# An antibody Fv against a Bradyrhizobium DUF6894 family protein

Target sequence: MARYFFHSKNGKVTLDEEGLELADIDAVREEAYFFGRETVWATPVSEFWAGESQSVWVTDGPNATGETILRLELSATSSP

Starting Fv: VH: DVQLQESGPGLVKPSQSLSLTCSVTGYLNSPNLSLNWIRQFPGNKLEWMGYISYDGSTYYNPSLKNRVSITRDTSKNQFFLKLNSVTAEDTARYYCTRRVLQITYWGQGTLVTVSA VL: DIVMTQSQKFMSTSVGDRVSITCKASQNIGHFLAWYQQKPGQSPKLLIYSFKYRATGVPDRFTGSGSGTDFTLTINNMKSEDLADYFCQQLNSLPTTFGAGTKLELK

This is the structural model for those sequences.
């Protein structure tokens, strides 16, 4: 059990101060995937294609301090 | 250290509105936080009624959409349920919950009886 | 709405037994399933999140398994304190929905 902090960038950076106690790194991966789905895929299509890459990342300290444990990043490119 | 406590009238007359308050301890600004109302009917069936997210957006169960509203007062660490036009079928134990990602903390629940 | 089916409403068991409670979803919910324990007069308590991970303080005799549509909560070495109602919940889609519950009883 350790505490992990889940942050997002979806046009706006939102930092996690509270964190969440999780069993192990596999649990962290599951929650990060869930979080990415709830934040990244919730973006309206027009905003998604107009914006920069979107990401979720997890740290071992509050407000994105400490080490980055993992990062999920979604970006899209298209030809003119 | 998260604790939730429901409060409000235990008896409501048919056709009136049910109003409940949830007092929450702890931090309410987590980016993946939702504050939910869930009810449990006689016979133990659970129904999610809706939630309010950390940014104030609300989402309601379609079966209740026109009768339910959820609001919050972040200065008091409280959020509220209003259910309009109640009937005896709305008799249930009402829980408030705090969910962060897939992890949910429940209040004790408060029994609400709808009776003439 | 995703329907969560717990086909057995009651299960008779004995202390020391291995008990398996099933939950089926009407469509693929991936790993987004929680299990709750509810003892008489108490609120539901989270046991398992994301189909198999134990919540803090949950004994390791509780295990979750499955994926997609078929999920199982297993209690190894059943104890008398484990007599309760057990509910599954899907968190894949709104409205989030619950199974009708399975009550463990002594034989």
């Amino acid at each position: 059990m350790a505490r992990y902090f889940f942050h997002s960038k979806n046009g706006k950076v939102t930092l996690d101060e509270e964190g969440l106690e999780l069993a192990d790194i596999d649990a962290v991966r599951e929650e990060a995937y869930f979080f990415g789905r709830e934040t990244v895929w919730a973006t309206p299509v027009s905003e998604f294609w107009a914006g920069e890459s979107q990401s979720v990342w997890v740290t071992d300290g509050p407000n994105a301090t400490g080490e980055t444990i993992l990062r999920l990043e979604l970006s899209a490119t298209s030809s003119p | 250290d998260v604790q939730l406590q429901e409060s409000g009238p235990g008896l409501v007359k048919p056709s009136q509105s049910l109003s409940l308050t949830c007092s929450v301890t702890g931090y309410l600004n987590s980016p993946n936080l939702s504050l939910n109302w869930i009810r449990q009917f006689p016979g133990n069936k659970l129904e999610w009624m809706g939630y309010i997210s950390y940014d104030g957006s609300t989402y309601y169960n379609p079966s209740l959409k026109n009768r339910v509203s959820i609001t919050r007062d972040t200065s008091k660490n409280q959020f509220f349920l209003k259910l309009n036009s109640v009937t005896a079928e709305d008799t249930a134990r009402y829980y408030c919950t705090r969910r962060v990602l897939q992890i949910t903390y429940w209040g004790q629940g408060t029994l609400v009886t709808v009776s003439a | 709405d995703i329907v969560m089916t717990q086909s057995q409403k009651f299960m008779s068991t004995s202390v020391g037994d291995r008990v398996s409670i099933t939950c089926k979803a009407s469509q693929n919910i991936g790993h987004f399933l929680a299990w709750y324990q509810q003892k008489p007069g108490q609120s539901p308590k989270l046991l398992i999140y994301s189909f198999k991970y134990r919540a803090t303080g949950v004994p390791d005799r509780f295990t979750g398994s499955g994926s997609g549509t078929d999920f199982t909560l297993t209690i190894n070495n059943m104890k008398s304190e484990d007599l309760a109602d057990y509910f599954c919940q899907q968190l894949n889609s709104l409205p989030t929905t619950f199974g009708a519950g399975t009550k463990l009883e002594l034989k």

The site on this DUF6894 family protein spans a helical face from Asp26 to Glu38, strand residues Phe6 and Leu20 to Leu22, and an acidic loop around Glu18. Structures and changes in binding are predicted, not measured. Numbering is sequential along each chain. Antibody residues are marked heavy or light, and all others belong to the target. The starting Fv is the first lead.

## The helical face and Phe6

Heavy P31L with light F32L has no appreciable effect on predicted binding. Heavy Leu31 keeps the proline's contact with Thr14 but loses Asp16 and Phe35, while light Leu32 keeps Phe34 but loses Tyr33 and Arg37. This peripheral packing appears dispensable, and the lead is unchanged.

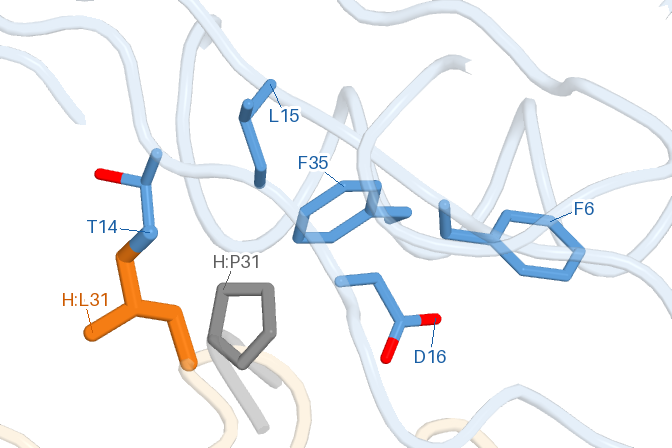
Heavy P31L near Thr14, Asp16 and Phe35, with the old side chain gray, the new one orange and target residues blue. Each close-up shows one of several predicted models, with close polar atoms joined by dashes; the text goes by what most predictions agree on, which may be fewer bonds.

Heavy L101F with light R54T presumably makes the binder far inferior to the current lead. In CDR-H3, heavy Phe101 meets Phe6, Leu20, Glu31, Phe34 and Phe35, as leucine does. Light position 54 loses a marginal contact with Met1, and the light Thr56 hydrogen bond to Glu21 disappears. The ring may crowd the largely hydrophobic pocket, but neither mutation is isolated.

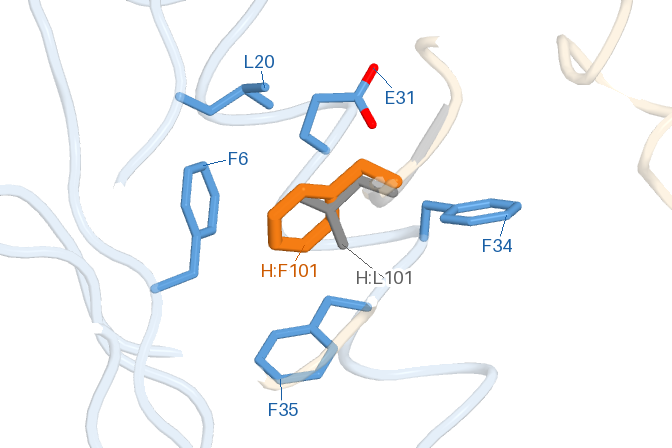
Heavy L101F among Phe6, Leu20, Glu31, Phe34 and Phe35.

Heavy L101I with light S50Y gives much lower predicted affinity, and the complex cannot be modelled reliably. Isoleucine branches closer to the backbone than leucine, and tyrosine is far bulkier than the serine that hydrogen-bonds to Glu30. Either could disturb the fit.

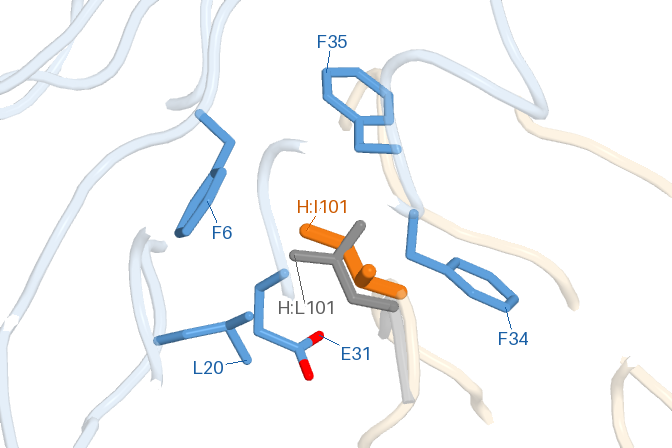
Heavy L101I with Phe6, Leu20, Glu31, Phe34 and Phe35.

Light Y53F seems to favor complex formation and becomes the current lead. This CDR-L2 ring still lies against Asp26, Ala27 and Glu30, and heavy Ile103 gains contact with Leu22. The tyrosine hydroxyl has no evident hydrogen-bond partner, so removing it may lower the cost of burying the ring.

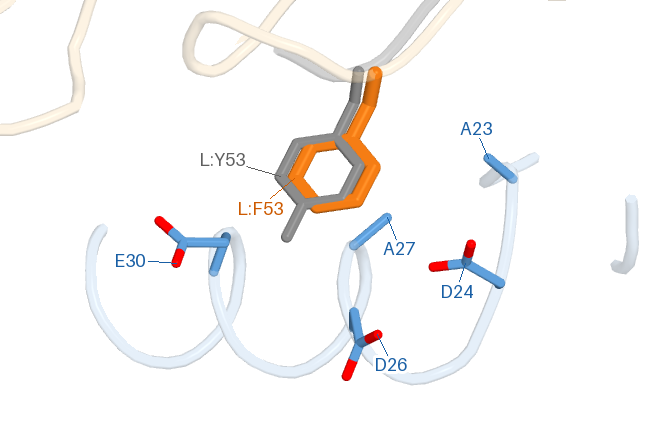
Light Y53F beside Asp26, Ala27 and Glu30.

## CDR-H3 and its neighboring loops

Heavy R98Y with heavy Q102H sharply reduces predicted binding. Heavy His102 preserves the glutamine's hydrogen bonds to Glu31 and packing on Phe34, but heavy Tyr98 only grazes Glu18, where arginine forms a salt bridge. Hydrogen bonds from CDR-H1 rearrange, and light Ser50 loses its bond to Glu30. The missing charge pair is a plausible cause, though histidine may contribute.

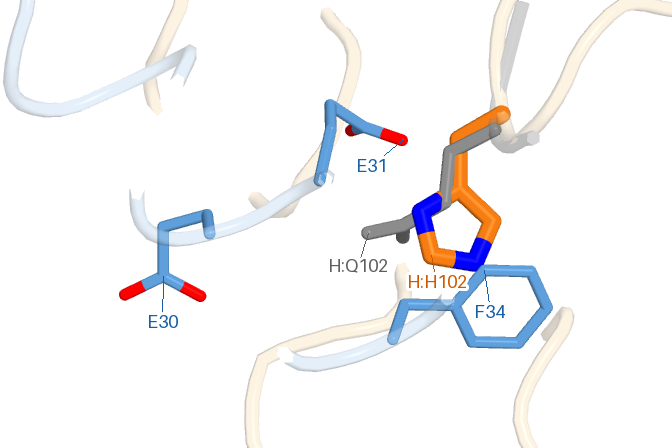
Heavy Q102H with Glu30, Glu31 and Phe34.

Heavy N32R with light L91V is predicted to be unfavorable. Arginine adds Glu38 to the asparagine's contact with Phe35, without forming a salt bridge, and light position 91 stays at the fringe of Phe34 and Arg37. Heavy Ser30 switches from Glu18 to Asp16, and light Tyr49 loses a hydrogen bond to the Ala23 backbone, suggesting a shifted fit.

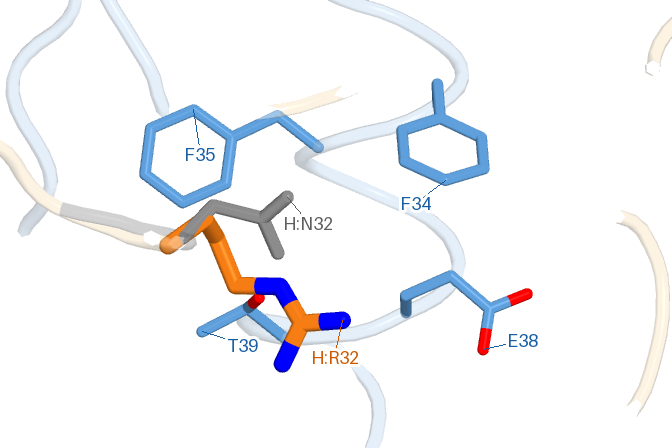
Heavy N32R near Phe34, Phe35 and Glu38.

Light F53Y with light A55F presumably leaves the binder on par with the current lead, which is retained. The restored tyrosine covers the same helix residues, and light Phe55, like alanine, scarcely reaches Met1. Since the reversion undoes an earlier gain, light A55F may be compensating.

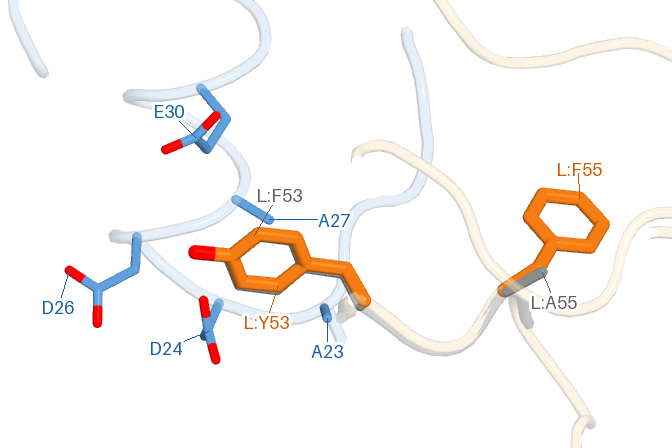
Light F53Y and light A55F, with Asp26, Ala27 and Glu30.

Heavy Q102N lowers predicted affinity. Asparagine retains the hydrogen bonds to Glu31 and packing on Phe34, but light Ser50 moves from Glu30 to Glu31, heavy Ser30 loses its bond to Glu18, and heavy Ile103 leaves Leu22. The shorter side chain may hold its partners only by displacing neighboring contacts.

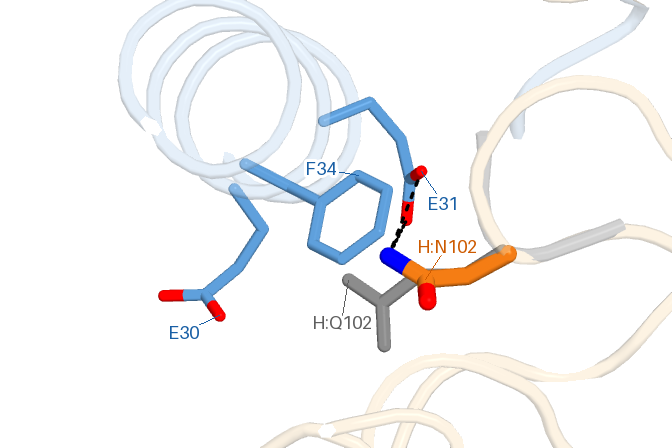
Heavy Q102N with Glu30, Glu31 and Phe34.

Heavy R99W with light Y49R seems to strongly disfavor complex formation, and no dependable binding mode emerges. In the lead, heavy Arg99 only brushes Phe34, whereas the framework residue light Tyr49 packs against Leu22, Ala27 and Glu31 and bonds to the Ala23 backbone. Losing that ring could be costly, as could reshaping CDR-H3.

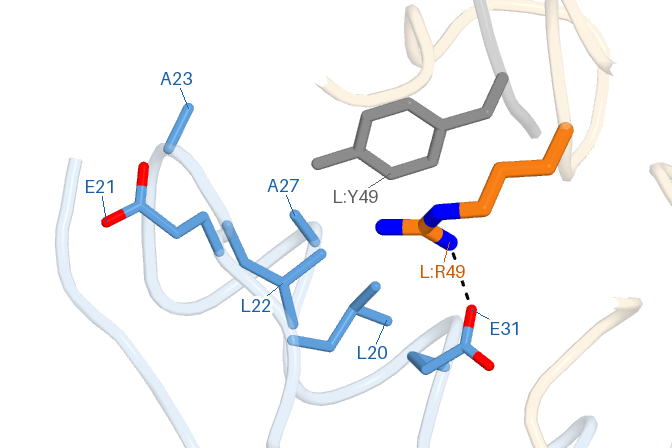
Light Y49R near Leu22, Ala23, Ala27 and Glu31.

## The light-chain rim

Light N92D does essentially nothing to predicted binding. This CDR-L3 residue keeps its backbone hydrogen bond to Arg37, while its side-chain bond becomes a salt bridge. The cost of desolvating the added charge may cancel the attraction.

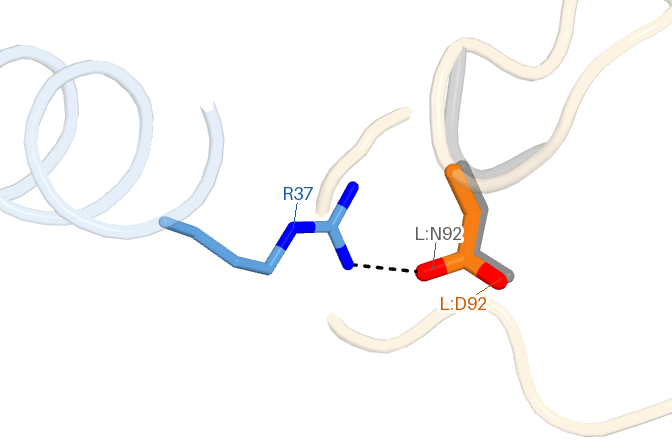
Light N92D beside Arg37.

Light H31S with light F53Y is unfavorable in the prediction. Serine keeps the histidine's hydrogen bond to Glu30, but neither mutated residue now packs against that glutamate. Light Tyr49 also loses Ala23 and Ala27, and heavy Ile103 loses Leu22. The reversion alone could account for the decline, so the serine's share is uncertain.

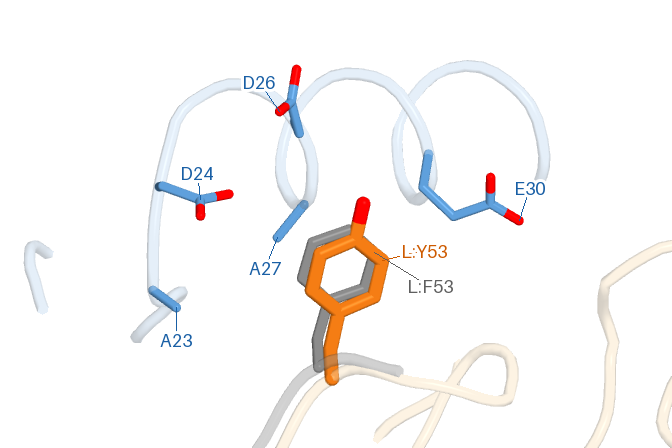
Light F53Y beside Asp26, Ala27 and Glu30.

## The Phe34 and Phe35 patch

Heavy R99L with heavy L101I is expected to make the binder far inferior to the current lead, and its position on the target is unresolved. The pair removes a positive charge near an acidic surface and reshapes the pocket-filling side chain. Each substitution at these positions has accompanied a large predicted loss, but always alongside another mutation.

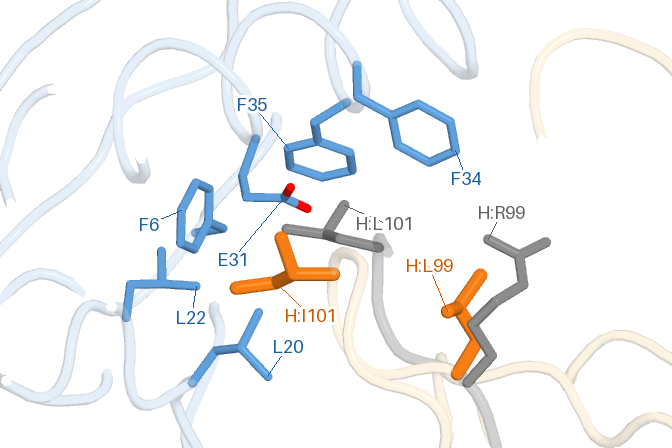
Heavy L101I and heavy R99L laid onto the earlier design's pose, with Phe6, Leu20, Phe34 and Phe35.

Heavy N32S gives similar predicted affinity. Serine contacts Phe35 as asparagine does, although heavy Ile103 loses Leu22. Either small polar side chain appears adequate here.

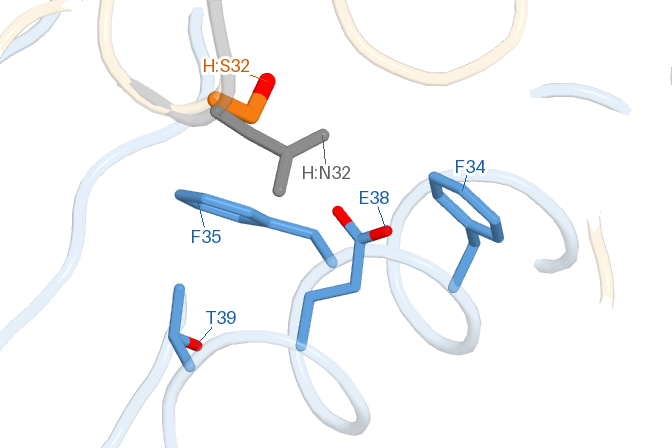
Heavy N32S near Phe34, Phe35 and Glu38.

Light F32L alone seems to leave complex formation unaffected. Leucine again keeps Phe34 and gives up Tyr33 and Arg37, and light His31 stops packing on Glu30. Hydrophobic contact with Phe34 may be all this position needs.

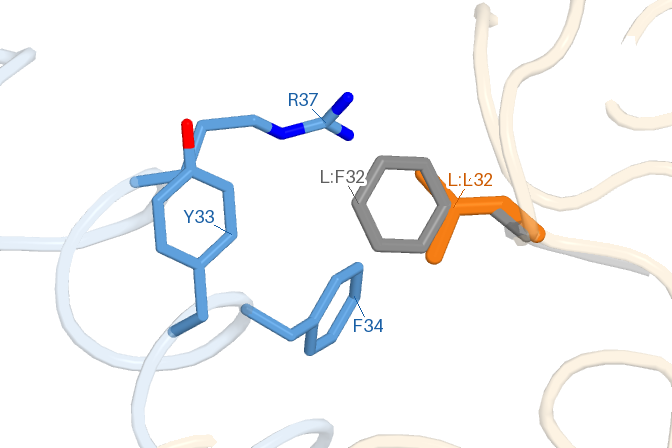
Light F32L with Tyr33, Phe34 and Arg37.

## The acidic loop and the periphery

Heavy S30R makes essentially no difference to predicted binding and is not carried forward. Serine hydrogen-bonds to Glu18, whereas arginine forms salt bridges with Asp16 and Glu18 and bonds to the Gly19 backbone. Immobilizing a long side chain and displacing water may offset these additions.

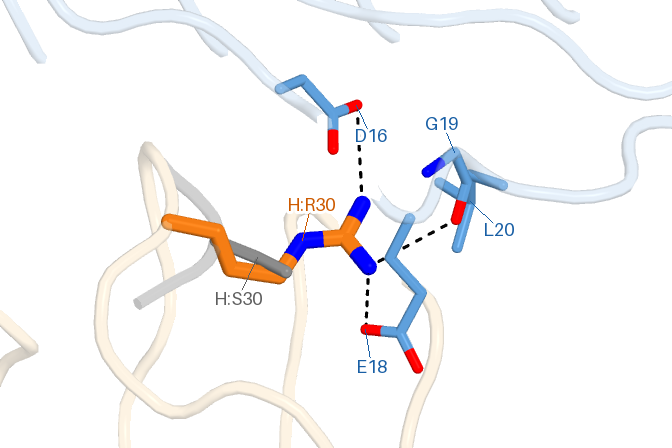
Heavy S30R with Asp16, Glu18 and Gly19.

Heavy S53Y with light A55F is predicted to be favorable and becomes the current lead. In CDR-H2, heavy Tyr53 just reaches Glu38, where serine has no consistent target contact, and light Phe55 remains marginal to Met1. These contacts do not explain the gain. The rings might support the binding loops, and neither can be credited alone.

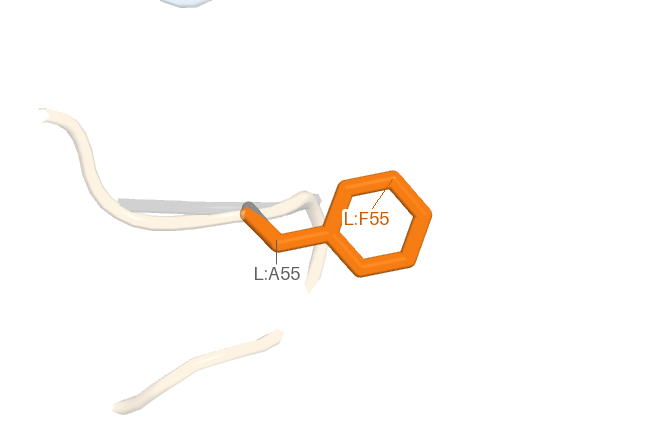
Light A55F, with no target residue close enough to be drawn.

Light L91R presumably makes the binder inferior to the current lead. Arginine, like leucine, hardly reaches Phe34 and Arg37. Light Ser50 gains packing on Glu30, but light His31 loses it, and light Tyr49 loses Leu22 and Ala23. Leucine may support the surrounding loops in a way a long, charged side chain cannot.

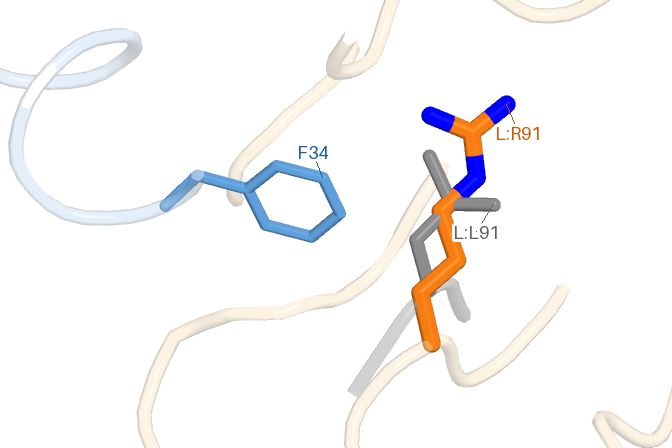
Light L91R near Phe34.

Heavy Y59F leaves predicted affinity similar, and the lead stands. Neither ring makes lasting contact with the target, consistent with the hydroxyl mattering little.

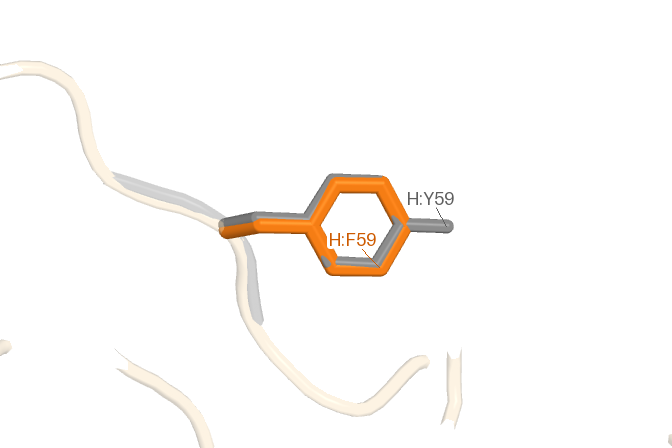
Heavy Y59F, with no target residue close enough to be drawn.

## What the predictions favor

The best design carries light Y53F, light A55F and heavy S53Y. Its predicted binding is far better than that of the starting Fv, and its interface is modelled with moderate confidence.

Final Fv: VH: DVQLQESGPGLVKPSQSLSLTCSVTGYLNSPNLSLNWIRQFPGNKLEWMGYIYYDGSTYYNPSLKNRVSITRDTSKNQFFLKLNSVTAEDTARYYCTRRVLQITYWGQGTLVTVSA VL: DIVMTQSQKFMSTSVGDRVSITCKASQNIGHFLAWYQQKPGQSPKLLIYSFKFRFTGVPDRFTGSGSGTDFTLTINNMKSEDLADYFCQQLNSLPTTFGAGTKLELK

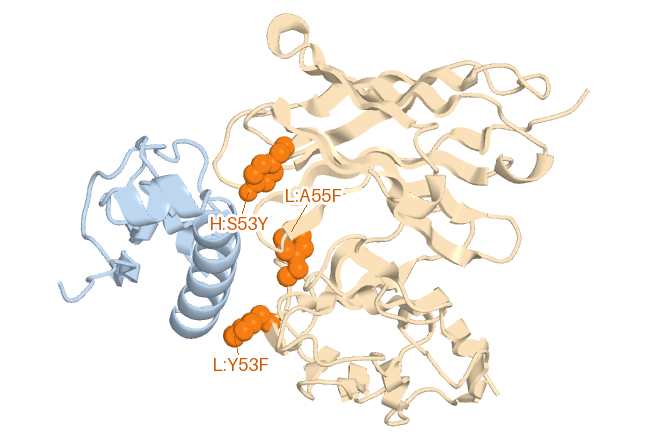
The final complex, with the target pale blue, the binder pale orange and side chains that differ from the start as orange spheres.

The predictions favor a hydrophobic center flanked by polar partners for the target's glutamates. Heavy Leu101 fills the pocket formed by Phe6, Leu20, Phe34 and Phe35, and heavy Arg98 pairs with Glu18. Heavy position 102 bonds to Glu31 and prefers glutamine to the shorter asparagine. On the light chain, Tyr49 covers the target's Leu22 and Ala27, a small serine at position 50 bonds to Glu30, and position 53 prefers phenylalanine to tyrosine against the helix. Aromatic residues at heavy 53 and light 55 help as a pair.

The rim is more tolerant, accepting leucine at light 32 and serine at heavy 32, while extra salt bridges from heavy 30 or light 92 bring no predicted gain. The predictions argue against shortening heavy Gln102 or placing arginine at light 91. They also advise against replacing heavy Arg98, Arg99 or Leu101, or light Tyr49 or Ser50, although that evidence comes entirely from paired mutations.